# A helical face of a hemerythrin-like protein and the minibinder laid across it

## The target surface

The surface covered by the binder was a long, mostly helical face on the target, a hemerythrin-like domain-containing protein from Aurantimonadaceae. Exposed aromatic rings lay at its centre, a cluster of acidic side chains ran beside them, and a greasy pocket closed one end. The binder was a minibinder of 74 residues that met this face with two of its helices, numbered 4 and 5. The structures and the outcomes described here were all computed by a prediction model; they are plausible estimates, and nothing was measured.

Target sequence: MTFQPGSPSPAEAAPQPETEAEAGAAVIVLRPETSPPVPPRTTSETTREPRQSGVAGELLRQLEVQRRLCTALEAIADALPDNLDTQHTLHVARLIGPTIRRAHAFEEQTVFPLLKAHFAARPELTTTLERLHFEHWEDESFAEELAEKLVDAVMRVATRRRDARPKARPAARFAAIGPAHAPSADGSRAQSDPLAEALGYMLRGFFEGLRRHIAFEEEHLVPLLATAGQGRVTP

Starting minibinder: DLLDFFRSSDRDEIAAFLAGMPPSEIVDLLLDPEIYRLFKEWLRDYFAHDPDDREYEEKFRSILRQHRFYRYRA

Predicted structure:
Amino acid sequence: MTFQPGSPSPAEAAPQPETEAEAGAAVIVLRPETSPPVPPRTTSETTREPRQSGVAGELLRQLEVQRRLCTALEAIADALPDNLDTQHTLHVARLIGPTIRRAHAFEEQTVFPLLKAHFAARPELTTTLERLHFEHWEDESFAEELAEKLVDAVMRVATRRRDARPKARPAARFAAIGPAHAPSADGSRAQSDPLAEALGYMLRGFFEGLRRHIAFEEEHLVPLLATAGQGRVTP
Amino acid sequence: DLLDFFRSSDRDEIAAFLAGMPPSEIVDLLLDPEIYRLFKEWLRDYFAHDPDDREYEEKFRSILRQHRFYRYRA
Repeated sequence: MTFQPGSPSPAEAAPQPETEAEAGAAVIVLRPETSPPVPPRTTSETTREPRQSGVAGELLRQLEVQRRLCTALEAIADALPDNLDTQHTLHVARLIGPTIRRAHAFEEQTVFPLLKAHFAARPELTTTLERLHFEHWEDESFAEELAEKLVDAVMRVATRRRDARPKARPAARFAAIGPAHAPSADGSRAQSDPLAEALGYMLRGFFEGLRRHIAFEEEHLVPLLATAGQGRVTP
Repeated sequence: DLLDFFRSSDRDEIAAFLAGMPPSEIVDLLLDPEIYRLFKEWLRDYFAHDPDDREYEEKFRSILRQHRFYRYRA
């Protein structure tokens, strides 16, 4: 039996993200997600929308922000090792945690209690929400680590770019001693970059897991919120 | 059998077992995907019942961080 915890698992309805953190920061995510004023709502909205329909709309908005984050992380992973936009990467790194913590806080403080109250007779829902809560914790921890690794990668790229400026030494004299064979892999700045390769896998593990998490919430929680808004949660 | 232990033991028995192990040994156990799944189920249940133990939370955050390192470098 082959144990490969880093291997792609079989597809499962709700992947287990591996991050955890606490939110609280104001979210300035990717700037492009700051949307223009909402399109005109349906005509003649003289009253406020019911809070439950506003909850589903806000959830959908938070899921979209996270989807855009995943796209940005995927672009960073695709740019490794040598095509990294260092300033953009630092910007995205700062936003990973706050983006998911804002969504998680909304879900934990508003969405989950609403669903628990309205669907109290469905024990599988409680189990599902506990799993989603744990995934939030895992993803926040993963986001924190990923931000650190992205900063480290930016610093390594900056060092490599500085070191690639005009070389002044006649390195051929040293090369004549060792390079005729498989030279040591100690020249990590050469062709392979194992730290960049590991970071690429971490990025993909994170954003693929997050994509599955938010797809699950869109498929399964959004309809329940719409039902709760129709079904009367009148105390 | 470790699988049987995770499946049949209550939350506190598993906590006591894991409390006596260094994090690196726990990470090694988690290389088995089924143990990993059961561990995460246990941790989720522990979290739901005793969420305020910061030392224990930090231990398991560290374990999951080390497991991610192994998982994504292999």

In the starting design, K40, L43, R44 and F47 on binder helix 4 lay against target residues F134 and W137, with K40 also forming a salt bridge to target E138. On binder helix 5, E57, R61 and L64 surrounded W137 from the other side. Further along, R65 and R68 paired with target acids E145 and E148, and Y72 sat among target F142, Y201, M202 and G205. This design was the first template.

## Binder helices 4 and 5 around W137

The first candidate carried P33M+F47V+E57R+R65K. Together these mutations were computed to be unfavorable, and the template stayed as it was. In the template, P33 had no steady partner, F47 touched target W137, E57 both touched and hydrogen-bonded to W137, and R65 bridged target E145 and E148. The variant's placement was too uncertain to show what replaced these contacts. The charge reversal at position 57 may have contributed, but four mutations came together and none can be singled out.

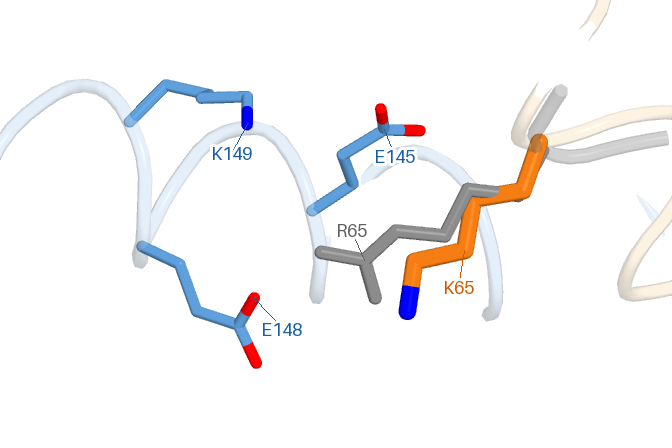
Close-up of R65K, with the old side chain in gray, the new one in orange and target residues E145, E148 and K149 in blue. Only one of the repeated predictions is pictured each time, with dashes for its possible hydrogen bonds; some don't hold up in repeat predictions, and the text doesn't count them.

The second candidate joined R61Q+Y72S. Its predicted affinity was lower than the template's, and neither mutation was kept. R61 had rested on target W137 and S141, while Y72 had filled the space between F142, Y201, M202 and G205. No reliable pose was available for the pair. Serine is much smaller than tyrosine and has no ring, so lost contact at position 72 is a likely cause, although R61Q changed at the same time.

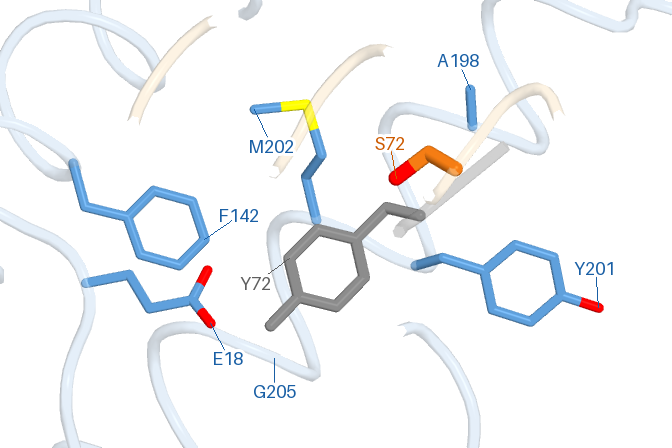
Close-up of Y72S laid onto the earlier design's pose, with target residues F142, Y201, M202 and G205 among those drawn.

The next candidate carried S8D alone. The model scored it as essentially neutral, and the template was retained. Residue 8 lies on binder helix 1 and had no steady target contact as serine or as aspartate. The pose moved slightly, costing R44 its contact with target E130 and Y72 its contact with G205. A position this far from the target probably has little direct say in binding.

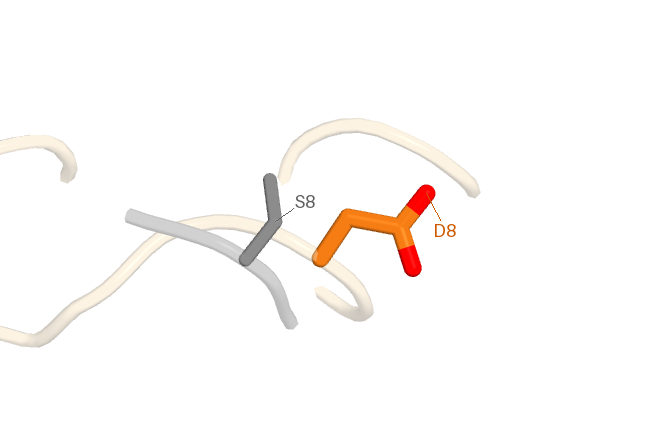
Close-up of S8D, where no target residue is close enough to be drawn.

A candidate with F47Y+F60V followed. The pair was predicted to destabilize the complex, so the template did not change. F47 had lain against target W137, and F60, on helix 5, had only grazed the same ring. Neither new side chain could be placed with confidence. Valine is smaller than phenylalanine and may have left W137 less covered, but the two effects cannot be separated.

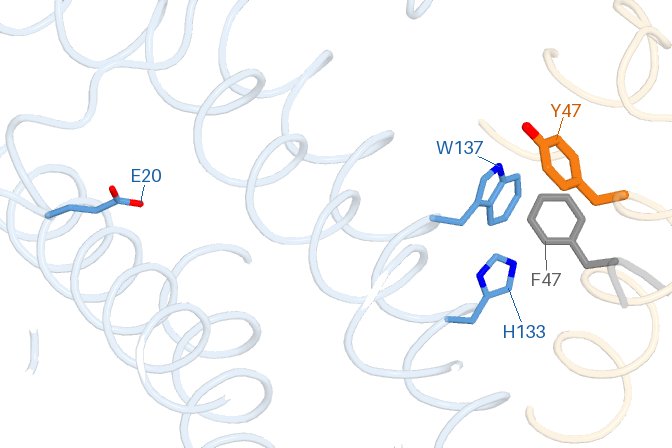
Close-up of F47Y, with target residues E20, H133 and W137.

D32E+L64R made up the next candidate. It too was computed to be unfavorable and was set aside. D32 sits in a loop with no steady target contact, whereas L64 had pressed against target W137. The modelled arrangement of the variant was unclear. L64R put a charge where a greasy side chain had met an aromatic ring, which is the likelier source of the loss, though D32E was not tested separately.

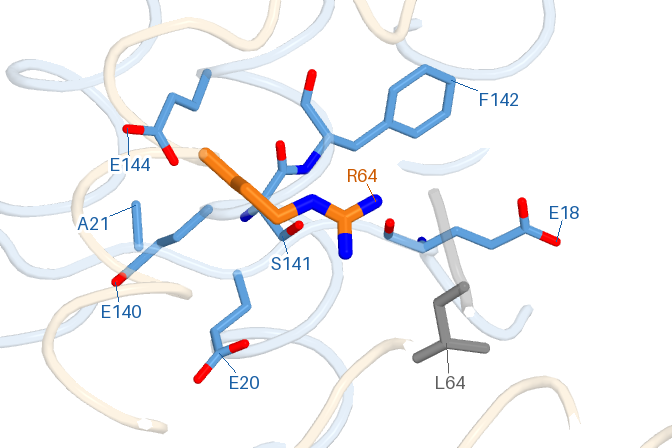
Close-up of L64R laid onto the earlier design's pose, with target residues S141, F142 and E144 among those drawn.

## The F134 and W137 rings and the loop beyond helix 4

The next candidate had a single mutation, F47L. It was computed to be favorable, and L47 entered the template. The phenylalanine had touched only target W137; after a shift in pose, the leucine touched both F134 and W137. A flexible greasy side chain may suit the space between these two rings better than a rigid aromatic one.

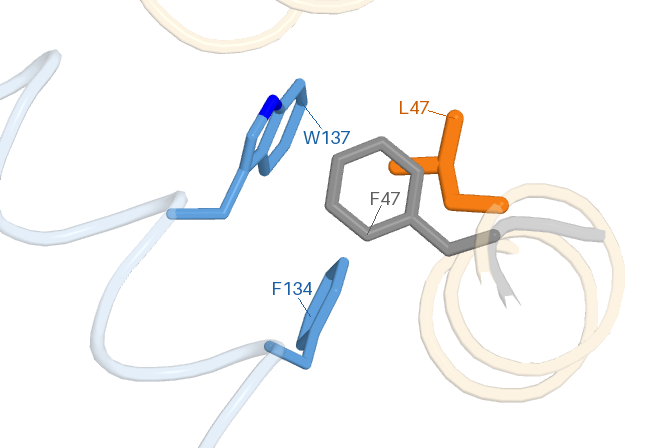
Close-up of F47L with the old binder laid onto the new pose, showing target residues F134 and W137.

A48E+A74L was then tried on that template. The combination was predicted to destabilize the complex strongly, and the template held. A48, on helix 4, had no steady target contact, and A74, at the binder's C-terminus, made only a marginal one with target E197. The model gave no dependable position for either replacement. A48E added negative charge near an acidic part of the target, a plausible cause, but A74L was present as well.

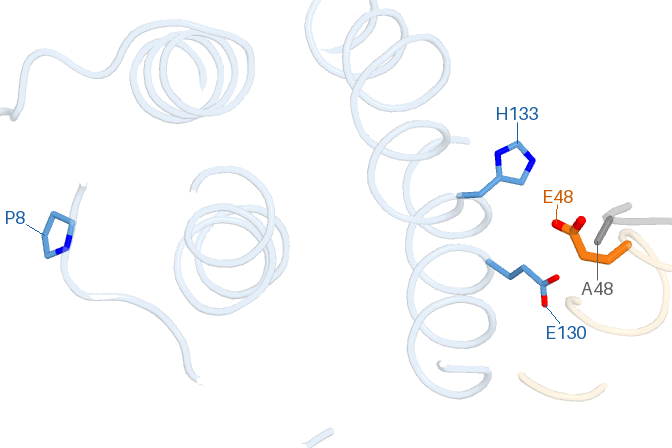
Close-up of A48E, with target residues P8, E130 and H133.

The following candidate carried D53E. Its predicted affinity was practically unchanged, and the template stayed in place. This loop residue reached no target residue before or after the mutation, which also kept its negative charge. The pose moved a little, and the side chain of binder R68 gained a hydrogen bond to the backbone of target S141, with no clear benefit overall.

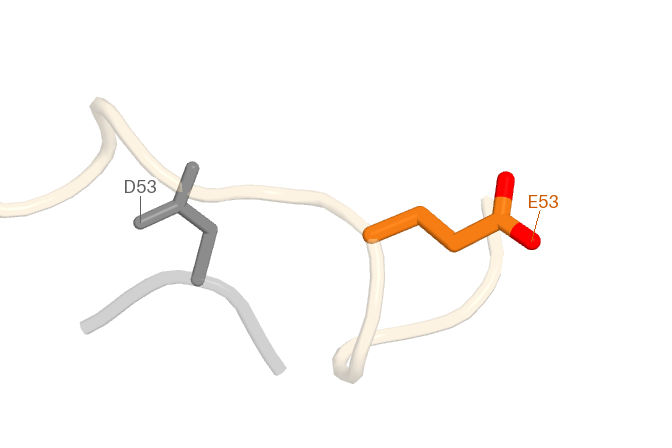
Close-up of D53E with the old binder laid onto the new pose, where no target residue is close enough to be drawn.

L43K+P51K+E57D+A74N came as a group of four. Predicted affinity was much lower, and none of the four was carried forward. L43 had touched target F134 and W137, and E57 had touched and hydrogen-bonded to W137; P51 had no steady contact, and A74 sat at the edge of E197. The new contacts could not be resolved. L43K replaced a greasy side chain with a charged one beside two rings, which may have hurt, but the grouping hides each share.

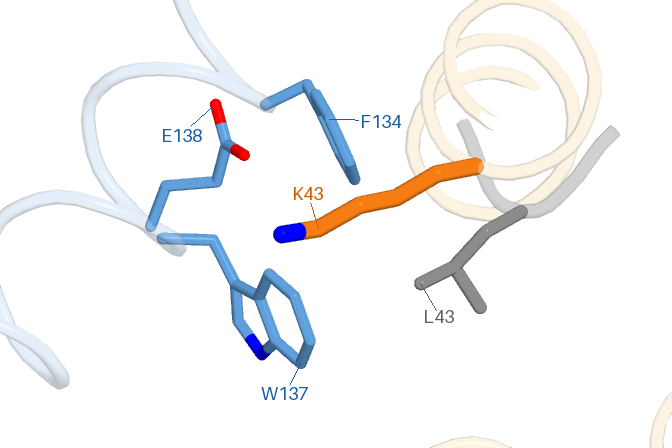
Close-up of L43K laid onto the earlier design's pose, with target residues F134, W137 and E138.

## Along binder helix 5 to its end

Y72Q was tested by itself. It was computed to be strongly unfavorable, and Y72 remained in the template. The tyrosine had lain against target F142, Y201, M202 and G205; the glutamine had no trustworthy placement. Since nothing else changed, the loss belongs to this position. Glutamine is polar and lacks a ring, so it was probably a poor filler for this greasy pocket.

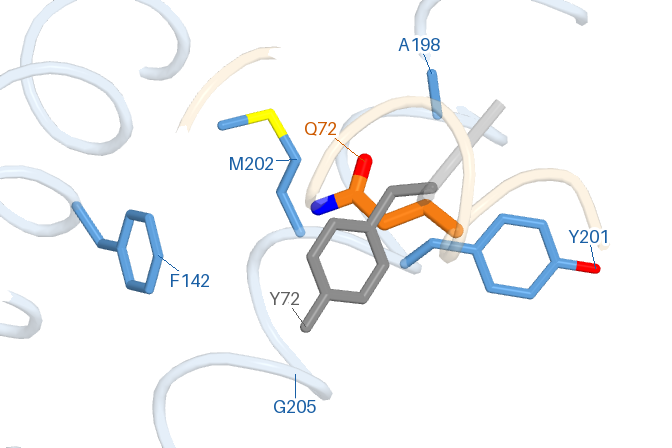
Close-up of Y72Q, with target residues F142, A198, Y201, M202 and G205.

The next candidate paired R61K+F69E. It was predicted to stabilize the complex by a large margin, and both mutations joined the template. K61 kept the contact with target W137 but lost the one with S141. F69 had no steady contact, whereas E69 formed a salt bridge with target K149, despite lying close to the like-charged E145. The new salt bridge may account for much of the gain, though R61K was never separated from it.

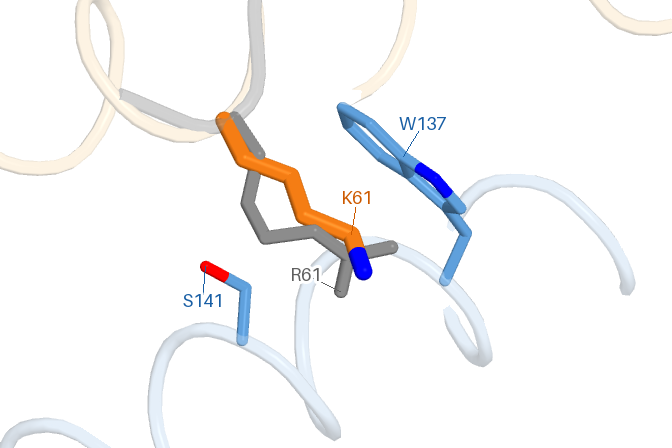
Close-up of R61K with the old binder laid onto the new pose, showing target residues W137 and S141.

Position 72 was changed again, this time as Y72E alone. The mutation was predicted to destabilize the complex severely, so the tyrosine stayed. Once more the contacts with F142, Y201, M202 and G205 were at stake, and once more the replacement could not be located reliably. A charged side chain without a ring was probably ill suited to this largely greasy site.

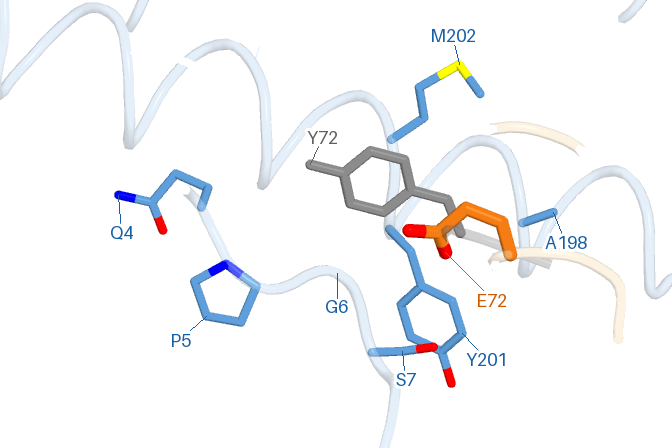
Close-up of Y72E laid onto the earlier design's pose, with target residues A198, Y201 and M202 among those drawn.

A candidate with L64Y alone came next. Its predicted affinity was lower, and L64 was kept. Here the pose was clear: Y64 still touched target W137, and it added contact and a hydrogen bond with E138. Elsewhere, binder F60 gained contact with W137 and A74 with A198. The listed contacts grew, so they do not explain the loss.

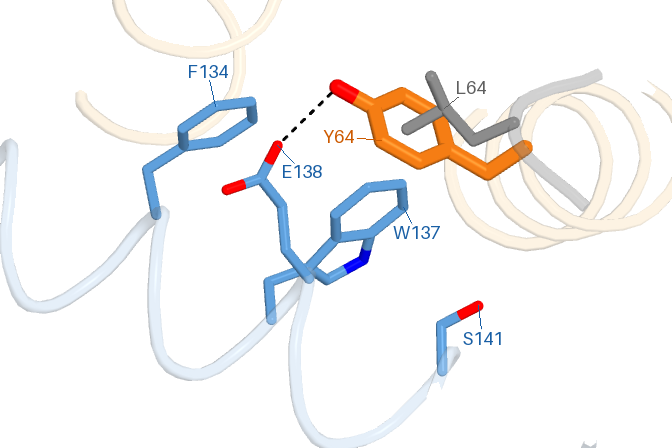
Close-up of L64Y, with target residues F134, W137, E138 and S141.

## Both helices and the C-terminal tail

The following candidate combined K40R+R44V+E57Q+A74F. The set was computed to be favorable, and all four mutations entered the template. R40 kept the contact with target F134 and the salt bridge to E138, and Q57 kept its contact and hydrogen bond with W137. V44 touched E130 as well as R131 and F134. F74 changed most: where alanine had met P194 and E197, phenylalanine reached K149, L195, A198, L199 and M202. Binder F60 also gained W137, while R68 lost its hydrogen bond to S141 and Y72 its contact with F142. The large greasy ring at position 74 is a plausible main contributor, but it was not isolated.

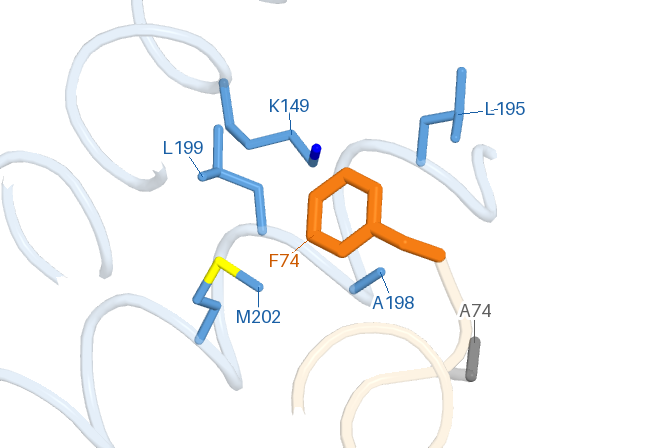
Close-up of A74F with the old binder laid onto the new pose, showing target residues K149, L195, A198, L199 and M202.

L43F+K61N+E69K+R73W was built on this template. It was predicted to be strongly destabilizing, and the template was unchanged. L43 had touched target F134, K61 had touched W137 and S141, E69 had bridged K149, and R73 had only brushed A198. The variant's own contacts were not defined. E69K would have set a positive charge near K149 in place of that salt bridge, one possible cause among four mutations.

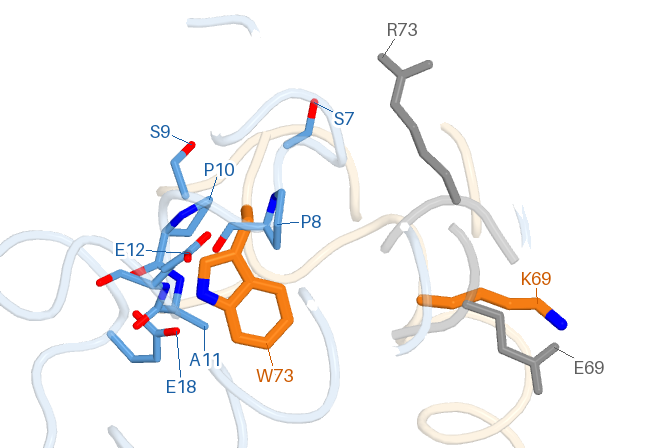
Close-up of R73W and E69K laid onto the earlier design's pose, with target residues S7, P8, E12 and E18 among those drawn.

V44N+R65L+E69K+Y72R followed. Predicted affinity fell steeply, and the template was again retained. The mutations touched V44 beside target E130, R131 and F134; R65 bridging E145 and E148; E69 bridging K149; and Y72 against Y201 and M202. No firm pose emerged. Loss of the tyrosine ring probably contributed, in keeping with the single mutations at position 72, but the other three shares are unknown.

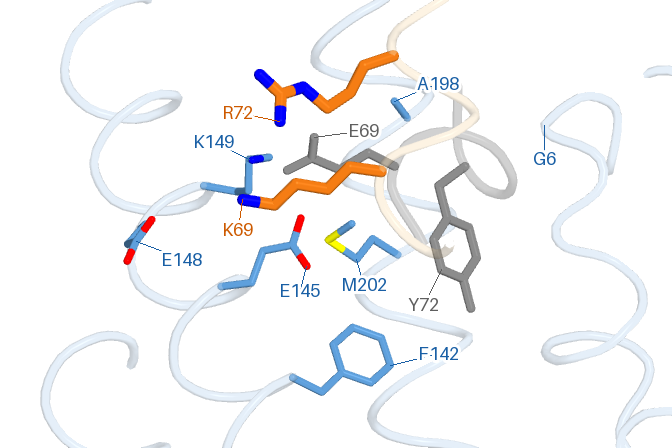
Close-up of Y72R and E69K laid onto the earlier design's pose, with target residues E145, E148, K149 and M202 among those drawn.

R68E was examined alone. It was computed to be highly unfavorable, and R68 stayed. The arginine had touched target F142 and formed a salt bridge with E145. Although the variant's pose was uncertain, the charge reversal would have replaced attraction to E145 with repulsion, a likely reason for the loss.

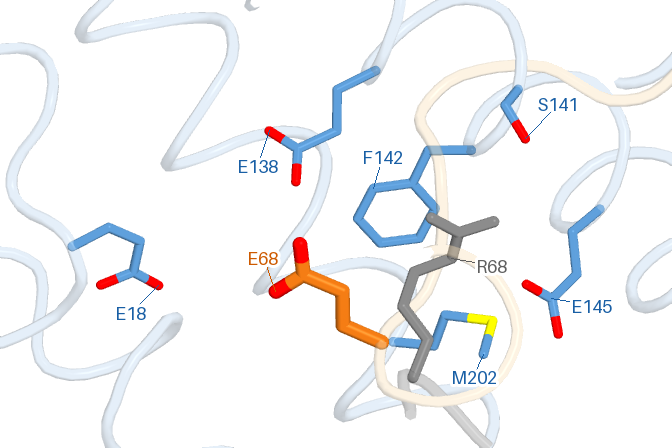
Close-up of R68E laid onto the earlier design's pose, with target residues S141, F142 and E145 among those drawn.

A candidate with R65Q+E69R came after it. The pair was predicted to destabilize the complex greatly, and neither mutation was adopted. This time the contacts were visible. R65 had bridged target E145 and E148; Q65 instead hydrogen-bonded to S141. E69 had bridged K149; R69 paired with E145. Binder Y72 regained F142, but Q57 lost its contact with W137. The net loss of salt bridges probably outweighed the gains, without showing which mutation cost more.

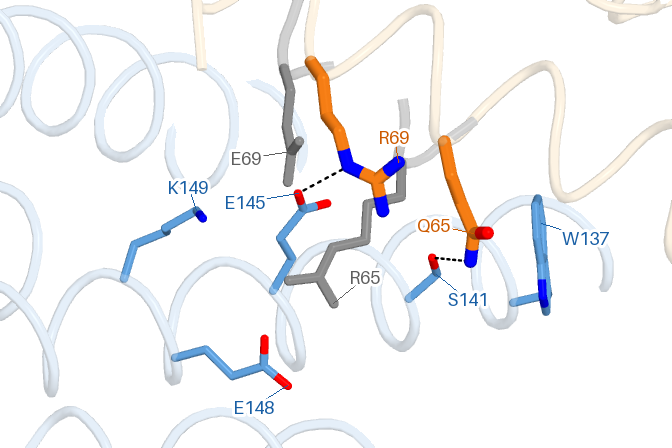
Close-up of R65Q and E69R, with target residues W137, S141, E145, E148 and K149.

The template therefore stood as the best design overall, with a predicted affinity far above that of the starting minibinder. It combined K40R, R44V, F47L, E57Q, R61K, F69E and A74F.

Best design: DLLDFFRSSDRDEIAAFLAGMPPSEIVDLLLDPEIYRLFREWLVDYLAHDPDDREYQEKFKSILRQHREYRYRF

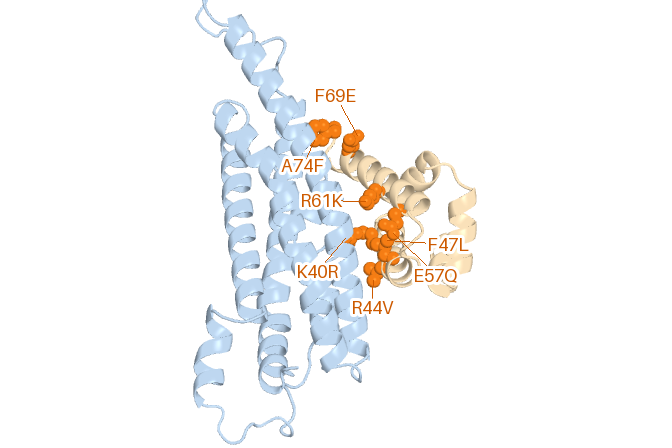
The whole final complex, with the target in pale blue, the binder in pale orange and the side chains that differ from the start as orange spheres.

## What this target wants from a binder

The predictions favor greasy side chains from the binder around target F134 and W137. Leucine at position 47 has the clearest support, because F47L was tested alone. Leucine at 64 was also preferred to tyrosine in a single test. Leucine at 43 and valine at 44 fit the same pattern, but their alternatives were only tried in groups. Glutamine at 57 kept the link to W137.

Beside the rings, the predictions favor charges matched to the target. R68 should stay positive opposite E145, as its single reversal showed. R65 facing E145 and E148, and E69 facing K149, appear to work as a complementary set, though every test at these two positions included other mutations.

At the far end, Y72 should remain tyrosine: glutamine and glutamate each failed alone in the predictions, and serine and arginine fared poorly in company. Phenylalanine at 74 seems to extend this greasy contact towards L195, A198, L199 and M202, with the caution that it arrived with three other mutations.

The predictions advise against polar or charged replacements at 72, a negative charge at 68 and, less certainly, a positive charge at 69 or extra negative charge at 48. Positions 8 and 53, away from the target, tolerated the single changes tried there. An added contact is not a sure gain either, as L64Y showed.